The target was a GNAT superfamily N-acetyltransferase from Alphaproteobacteria.

Target sequence: MFDSLPPFPAPAAAPPARPPAGLTLRPASPADLPFFAQIHAETRAADIAPLPWPAAQKLAFLQEQFRLQHLHYVRAFAGADFWALGHAKRGALGRLYLDRSGPEWRIIDVLLASGAQGSGTGTALLRWIQAQAGKAGAKGVALSVETGNPRARALYHRLGFVDRVSLTGTHHAMFWRP

Starting minibinder sequence: MRKLTKYEKYVQMGIFHPKYMEARKQGFTVDEIIEVLEQMVKDNPDLSQESLEMYLDLLFSFD

A model of the two together, with the target as the first chain:
């Protein structure tokens, strides 16, 4: 299924101090990819729902999009941390990909299962990342958010991220300074 | 194997398509992008040019 995908890079550094209460972070492995692909498909299904494609074609598209995303992430951010996100009682919740390899940290991706959304998990994780960056003396935290995702952008604004000049037309570049 | 004809159509669509340029900036090689397009054609032999453009536009819509 995902056997031909490149593996995750070896962890660049030890995980940071304890994540928010109840949450766990561990290095992602190939065994996590089917679950991440499922969440990806559930999250992105609305983007292609109006398209006049059979359901099987929509699923195949979402699976291919996930494969290409994985290839991009592991090649472009080989020094980043690729974590599986879990909950002590509820089990697997999703993933956090975070690049701490430079003076400016980057949130590459935060992907949460639908059951974890709306519970404050994303907000708690983002605030924890901001706190860790401050403790580490990072210049700040960067991210990109799709122009079609105003809810995520609004959340980032509430957390103190500000817009920066974007190098692409498809994403807003955002930055938070400690 | 008429891949060259399909390839020429994809190159025309792909080279001038904004999402192709974004995929190249993301580190995908020309060969990798073409392989994805060829697989889409194989899996969807009746796909129109408009559908191929929509596919390309959406396929690389990630950070």
């Amino acid at each position: 299924m995902f056997d031909s995908l490149p593996p995750f890079p070896a962890p660049a550094a030890a995980p940071p101090a304890r994540p928010p209460a109840g949450l766990t972070l561990r290095p992602a492995s190939p065994a996590d990819l089917p679950f991440f692909a499922q969440i990806h498909a559930e999250t992105r299904a609305a983007d292609i729902a109006p398209l006049p494609w059979p359901a099987a074609q929509k699923l195949a598209f979402l699976q291919e999009q996930f494969r290409l995303q994985h290839l991009h992430y592991v090649r472009a951010f080989a020094g980043a941390d690729f974590w599986a996100l879990g909950h002590a009682k509820r089990g697997a919740l999703g993933r956090l990909y975070l690049d701490r390899s430079g003076p400016e940290w980057r949130i590459i991706d935060v992907l949460l299962a639908s059951g974890a959304q709306g519970s404050g998990t994303g907000t708690a994780l983002l605030r924890w990342i901001q706190a860790q960056a401050g403790k580490a003396g990072a210049k700040g935290v960067a991210l990109s958010v799709e122009t079609g995702n105003p809810r995520a952008r609004a959340l980032y604004h509430r957390l103190g991220f500000v817009d920066r000049v974007s190098l692409t037309g498809t994403h807003h570049a955002m930055f938070w300074r400690p | 194997m008429r891949k060259l004809t399909k390839y020429e159509k994809y190159v025309q669509m792909g080279i001038f398509h904004p999402k192709y340029m974004e995929a190249r900036k993301q580190g995908f090689t020309v060969d990798e992008i073409i392989e994805v397009l060829e697989q889409m054609v194989k899996d969807n032999p009746d796909l129109s040019q408009e559908s191929l453009e929509m596919y390309l536009d959406l396929l690389f819509s990630f950070d």

All structures here were predicted, and every statement about binding was computed from them rather than measured.

## Design 1: His17→Phe

The His17→Phe variant showed greatly improved predicted binding. The starting binder could not be placed reliably on the target, whereas Phe17, in the binder's first helix, settled against target Ala60, Phe61 and Glu64. A nonpolar ring probably suited this partly hydrophobic helix face better than the more polar histidine did. This design became the template.

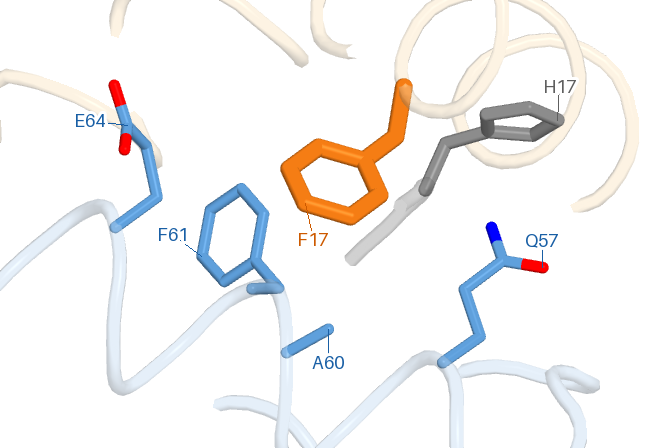
His17→Phe with the old binder laid onto the new pose, showing the old side chain in gray, the new one in orange, and target Gln57, Ala60, Phe61 and Glu64 in blue. Throughout, dashed lines are the polar contacts of just the one model drawn; the text follows the consensus of the predictions, so the two can differ.

## Design 2: Arg24→Tyr and Phe62→Ser

Consider Arg24→Tyr with Phe62→Ser, which sharply worsened predicted binding. In the template, binder Arg24 formed a salt bridge with target Glu64, and Phe62, in the binder's C-terminal tail, lay against target Leu68, Gln69 and His72. The variant had no dependable pose and was dropped. Losing the charge, the ring or both could have been responsible.

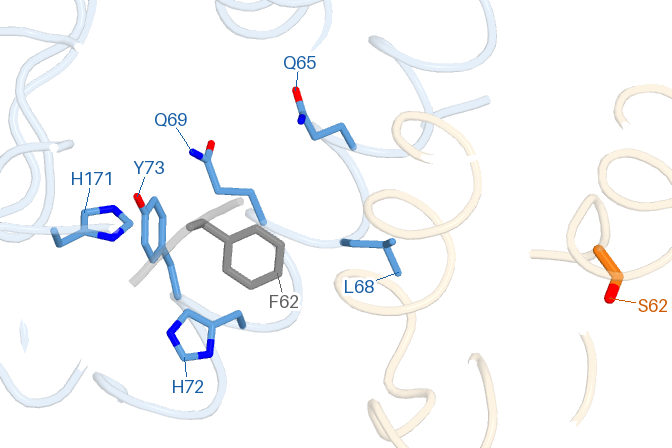
Phe62→Ser laid onto the template's pose, near target Leu68, Gln69 and His72.

## Design 3: Tyr10→Phe

Predicted binding after Tyr10→Phe was, tentatively, unchanged. Either ring at this first-helix position rested on target loop residues Leu51 and Pro52, with a backbone hydrogen bond to target Trp53. Phe10 also reached target Pro50, while binder Asp63 lost contact with target Ser144. The hydroxyl appeared dispensable, but the template kept Tyr10.

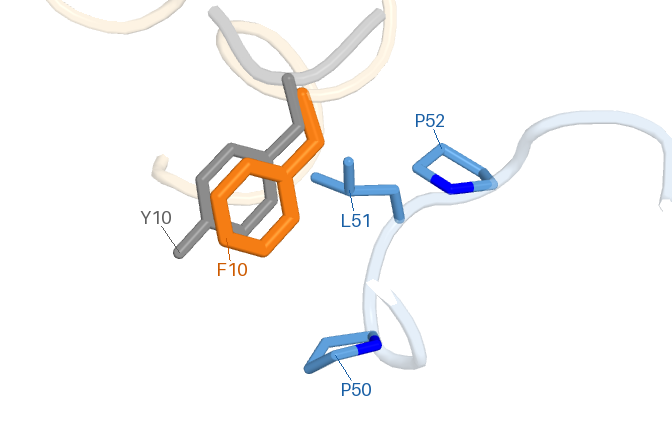
Tyr10→Phe beside target Pro50, Leu51 and Pro52.

## Design 4: Arg24→Asp

Set against the template, the Arg24→Asp variant was far inferior in predicted binding. The change replaced the positive partner of target Glu64 with a short, negative side chain, and no reliable pose remained. Because it came alone, it suggested that the salt bridge mattered, although repulsion between the acids may have added to the damage. Arg24 stayed.

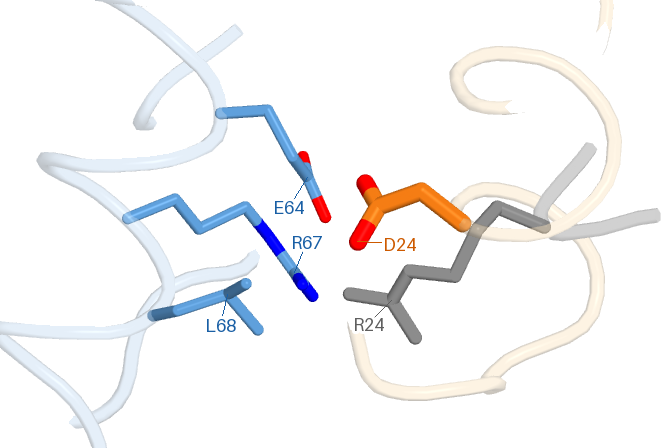
Arg24→Asp laid onto the template's pose, near target Glu64, Arg67 and Leu68.

## Design 5: Tyr10→Ala and Phe62→Gln

The variant with Tyr10→Ala and Phe62→Gln showed greatly reduced predicted binding. Ala10 kept its contacts with target Pro52 and Trp53 but no longer reached Leu51. Gln62 only grazed target Arg44, Gln69 and His72, and the neighbouring tail residues lost hydrogen bonds to target Gln65, His72 and Ser144. Packing thinned at both sites, so neither change could take the blame alone, and neither was kept.

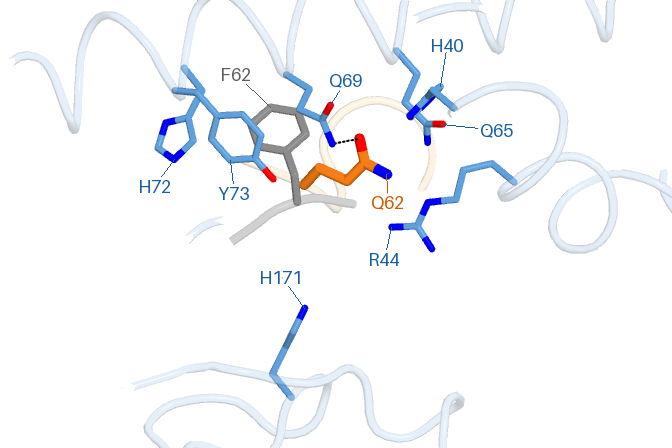
Phe62→Gln among target Arg44, Gln65, Gln69 and His72.

## Design 6: Phe17→Gln

Next came Phe17→Gln, which made modelled binding much worse. Without the ring that had covered target Ala60, Phe61 and Glu64, the binder again lacked a trustworthy pose. Glutamine, like the original histidine, was probably too polar for this patch. The template kept Phe17.

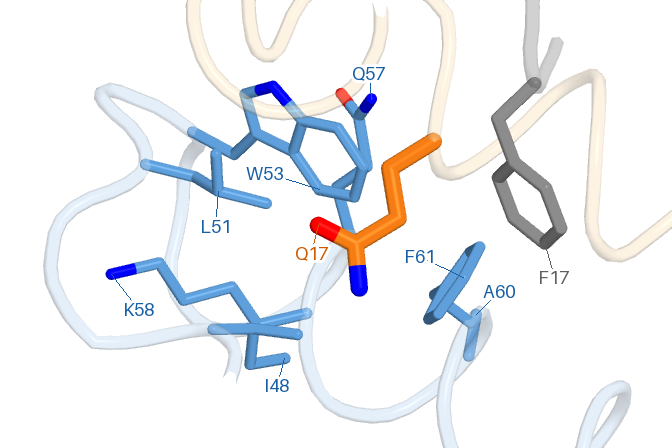
Phe17→Gln laid onto the template's pose, near target Trp53, Gln57, Ala60 and Phe61.

## Design 7: Leu58→Val and Asp63→His

After Leu58→Val and Asp63→His, predicted binding appeared unchanged. In the binder's third helix, the shorter Val58 retained target Phe61 and the backbone hydrogen bond to Gln65 but lost Ile48. The terminal His63 traded target His72 and Ser144 for packing and a hydrogen bond with His171. Binder Met13 and Phe17 also picked up target Leu51 and Trp53, respectively. Gains and losses may have cancelled, and the template stood.

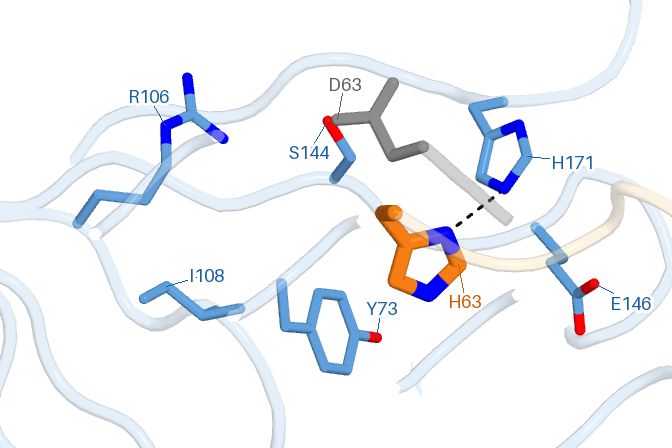
Asp63→His near target Ser144, Glu146 and His171.

## Design 8: Phe60→Val

Compared with the template, the Phe60→Val variant was indistinguishable in predicted binding. Phe60, in the third helix, had leaned on target Leu68, which valine only brushed. Binder Ser61 also lost its hydrogen bonds to target Arg44 and Gln65. These contacts seemed not to be essential here, but the change was not adopted.

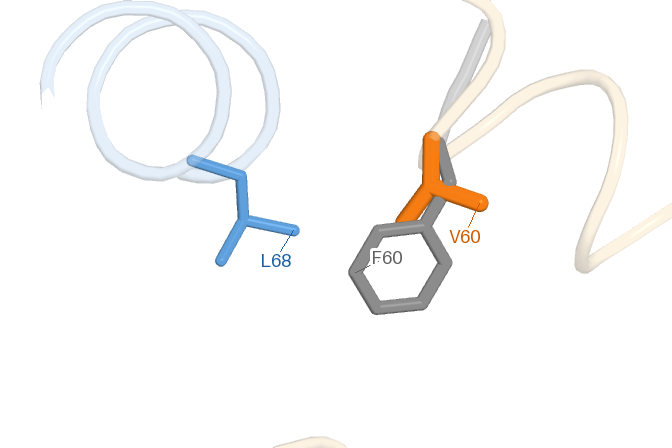
Phe60→Val beside target Leu68.

## Design 9: Tyr10→Pro

The Tyr10→Pro variant showed reduced predicted binding. Pro10 held on to target Pro52 and Trp53 but lost Leu51. Binder Tyr7 also came away from target Pro52, and binder Asp63 lost its hydrogen bonds. Proline offers little reach and tends to distort helices, either of which might explain the decline. It was discarded.

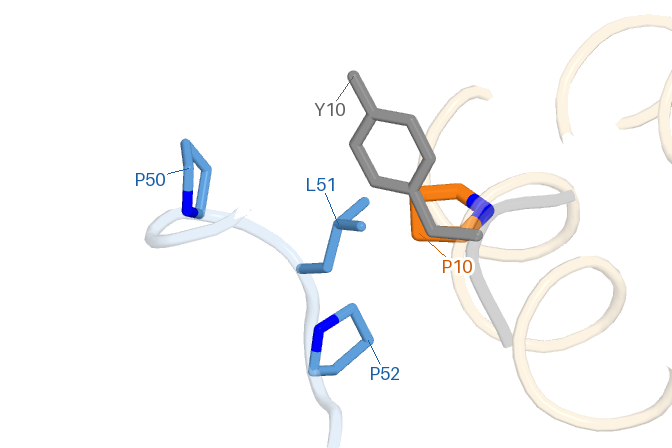
Tyr10→Pro beside target Pro50, Leu51 and Pro52.

## Design 10: Tyr10→Val

Consider Tyr10→Val, which worsened predicted binding. Valine still touched target Leu51 and Pro52, but the backbone hydrogen bond to Trp53 disappeared, as did the contacts of binder Asp63. A short, beta-branched residue may have seated the helix less well against the target loop. Tyr10 remained.

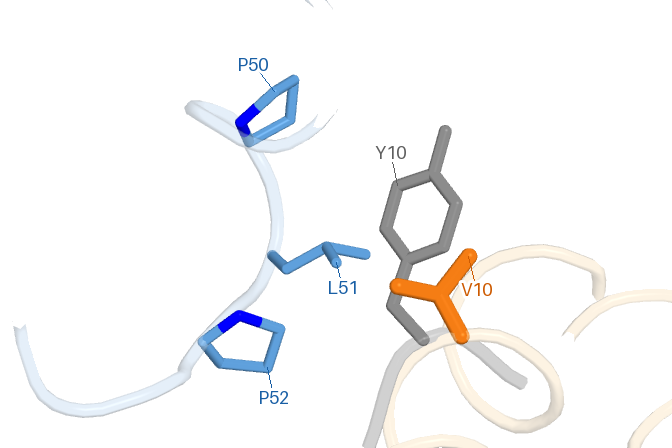
Tyr10→Val beside target Pro50, Leu51 and Pro52.

## Design 11: Val11→Tyr and Phe17→Leu

Computed binding after Val11→Tyr and Phe17→Leu looked about the same. Binder position 11 only skimmed target Pro52 with either side chain. Leu17 stayed on target Phe61 and exchanged Ala60 and Glu64 for Trp53 and Gln57, while binder Tyr55 also reached Trp53. This suggested that position 17 needed hydrophobic bulk more than aromaticity, although leucine was not tested alone. Neither change was carried forward.

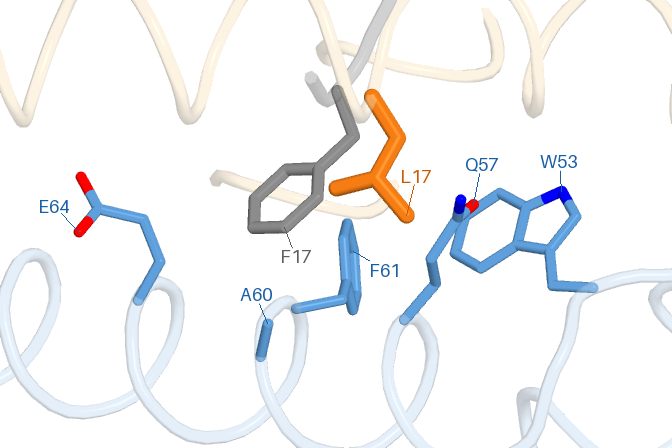
Phe17→Leu among target Trp53, Gln57, Ala60, Phe61 and Glu64.

## Design 12: Asp63→Leu

Set against the template, the Asp63→Leu variant was superior in predicted binding. Aspartate had hydrogen-bonded to target Ser144 and, through the backbone, to His72. Leucine instead packed against His72 and made a backbone hydrogen bond to target His171. Binder Leu59 and Phe62 gained contacts with target Gln65, and binder Met13 with target Leu51. A nonpolar final residue may have let the tail settle more snugly. This became the template.

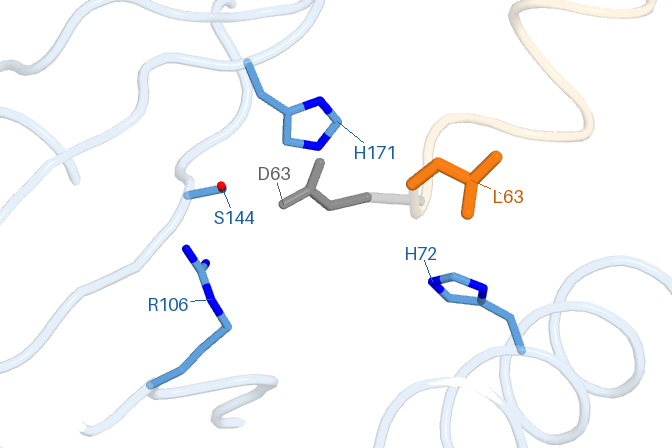
Asp63→Leu near target His72, Ser144 and His171.

## Design 13: Lys6→Leu and Tyr10→Gln

The variant with Lys6→Leu and Tyr10→Gln showed essentially unchanged predicted binding. Binder position 6 made no lasting contact in either form. Gln10 gave up target Pro50 but preserved both the packing on Leu51 and Pro52 and the backbone hydrogen bond to Trp53, a combination that alanine, proline and valine had each broken. A long side chain could apparently stand in for the ring. The template was retained.

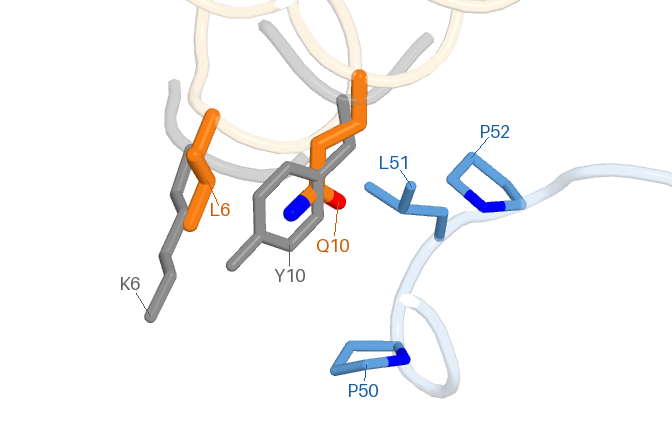
Tyr10→Gln and Lys6→Leu with target Pro50, Leu51 and Pro52.

## Design 14: Phe17→Gly and Leu58→Lys

Take Phe17→Gly with Leu58→Lys, which weakened predicted binding. Glycine lost the ring's contacts with target Gln57, Ala60 and Phe61, while Lys58 moved from target Ile48 to Leu51, bringing a charge near Phe61. The pose shifted, loosening binder Tyr7 and Tyr10 from the target loop and bringing binder Lys19 to target Thr170. Either change could have disturbed the hydrophobic centre of the interface, and both were dropped.

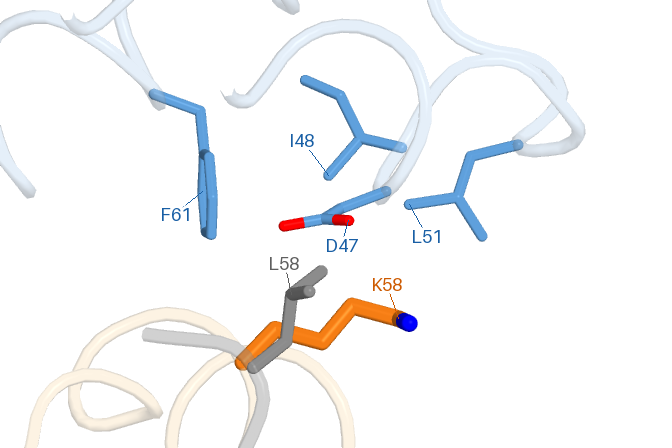
Leu58→Lys near target Asp47, Ile48, Leu51 and Phe61.

## Design 15: Met13→Phe and Tyr55→Leu

Predicted binding after Met13→Phe and Tyr55→Leu came out improved. In the first helix, Met13 had touched only target Leu51, whereas Phe13 spanned Leu51 and Trp53. In the third, Leu55 largely withdrew from target Phe61. Binder Phe17 gained target Trp53, although backbone hydrogen bonds to target Trp53, Gln57 and Gln65 were lost. Better aromatic packing around Trp53 was a plausible cause, but neither change was isolated. Both entered the template.

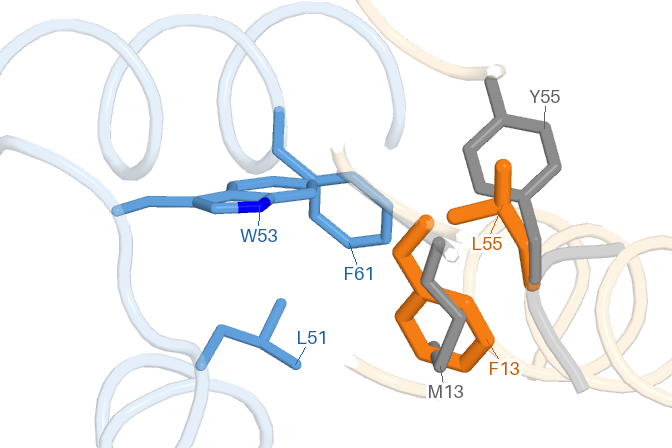
Met13→Phe and Tyr55→Leu with target Leu51, Trp53 and Phe61.

## Design 16: Ser61→Asn and Phe62→Leu

Beside the template, the variant with Ser61→Asn and Phe62→Leu was inferior in modelled binding. Ser61 had hydrogen-bonded to target Arg44, Gln65 and His171, whereas Asn61 bonded only to Glu146. Leu62 kept target Gln69 but lost Leu68 and His72, and binder Leu63 lost its backbone bond to target His171. Together the changes seemed to loosen the tail, and neither was kept.

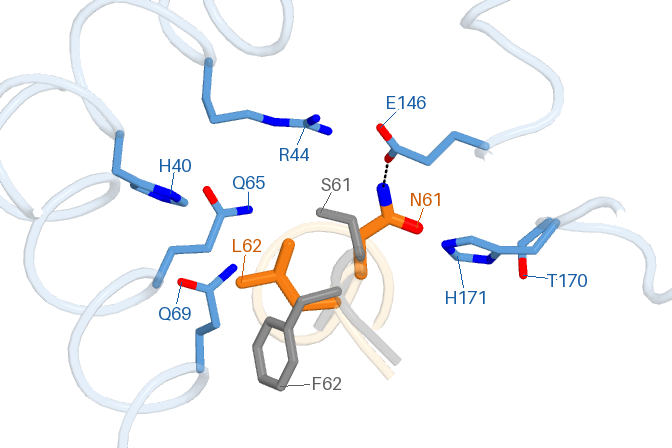
Ser61→Asn and Phe62→Leu near target Arg44, Gln65, Gln69, Glu146 and His171.

## Design 17: Tyr20→Lys and Val30→Ser

The variant with Tyr20→Lys and Val30→Ser showed reduced predicted binding. Tyr20, in the first helix, had both packed against and hydrogen-bonded to target Glu64, but lysine found no stable partner despite its complementary charge. Ser30, in the second helix, lost a glancing contact with target Leu68. The pose shifted much as in design 14. Losing the tyrosine seemed the likelier cause, though the pairing left that open. The template stood.

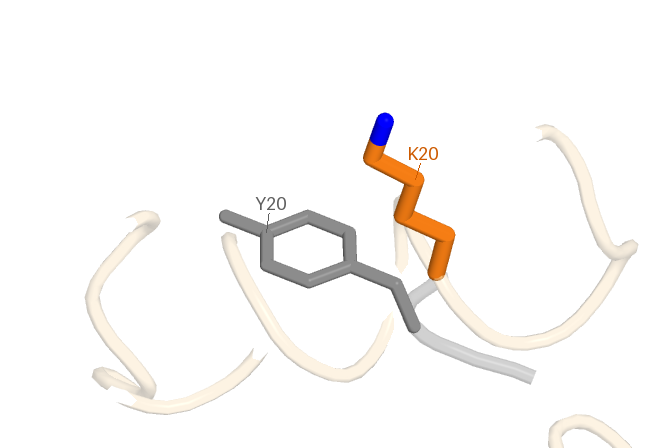
Tyr20→Lys with the old binder laid onto the new pose and no target residue near enough to draw.

## Design 18: Phe62→Gln

Consider Phe62→Gln, which left predicted binding about where it was. In place of the ring's packing on target Leu68, Gln69 and His72, glutamine lay against His40 and Arg44 and hydrogen-bonded to Arg44, Glu146 and Gln69. Binder Leu63 took over target Leu68 and Gln69, though the tail lost its backbone bonds to His171. The contrast with design 5 could reflect the retained Tyr10, compensation by Leu63, or both. Phe62 stayed.

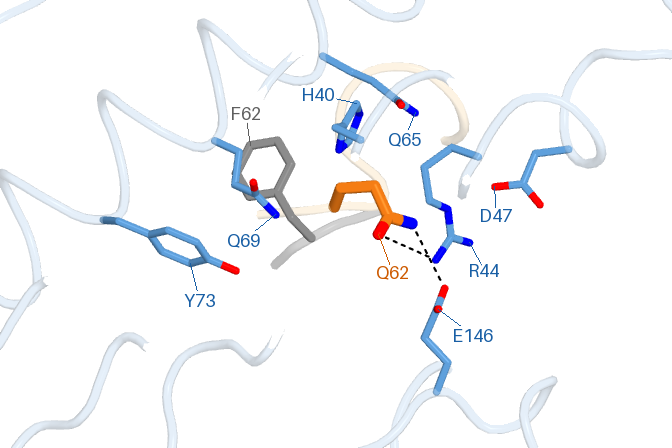
Phe62→Gln among target His40, Arg44, Gln69 and Glu146.

## The best design and what the target favored

The best design came from design 15 and carried Met13→Phe, His17→Phe, Tyr55→Leu and Asp63→Leu. It had a confidently modelled interface and far better predicted binding than the start.

Final sequence: MRKLTKYEKYVQFGIFFPKYMEARKQGFTVDEIIEVLEQMVKDNPDLSQESLEMLLDLLFSFL

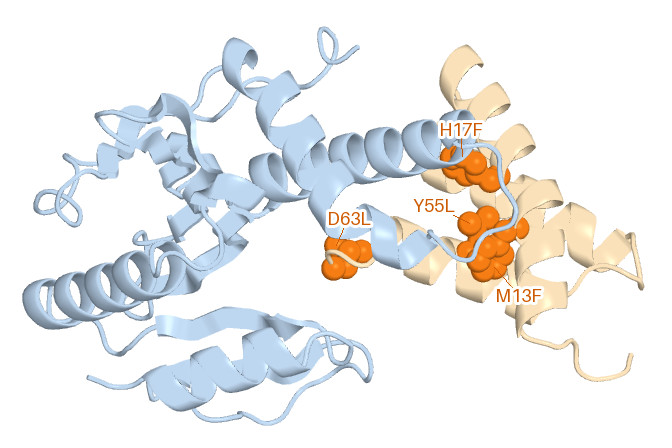
The final complex, with the target in pale blue, the binder in pale orange and the changed side chains as orange spheres.

The predictions favored a hydrophobic centre around target Leu51, Trp53 and Phe61. Binder position 17 needed a bulky nonpolar residue, with phenylalanine best supported and leucine tolerated in a paired change. Phe13 together with Leu55 improved this region, and Leu58 covered target Ile48 and Phe61. Position 10 did best with tyrosine, phenylalanine or glutamine, all long enough to lie along the target loop.

At target Glu64, the models favored keeping binder Arg24 for its salt bridge and probably Tyr20 for its hydrogen bond and packing. In the binder's tail, they preferred leucine to aspartate at 63, alongside a small hydrogen-bonding Ser61 and either phenylalanine or, in the final template, glutamine at 62. Position 60 did not need its ring.

The predictions argued against histidine or glutamine at 17, an acid at 24, and proline or valine at 10. They also disfavored Tyr24 with Ser62, Ala10 with Gln62, Gly17 with Lys58, Asn61 with Leu62, and Lys20 with Ser30, though those warnings applied only to the pairs.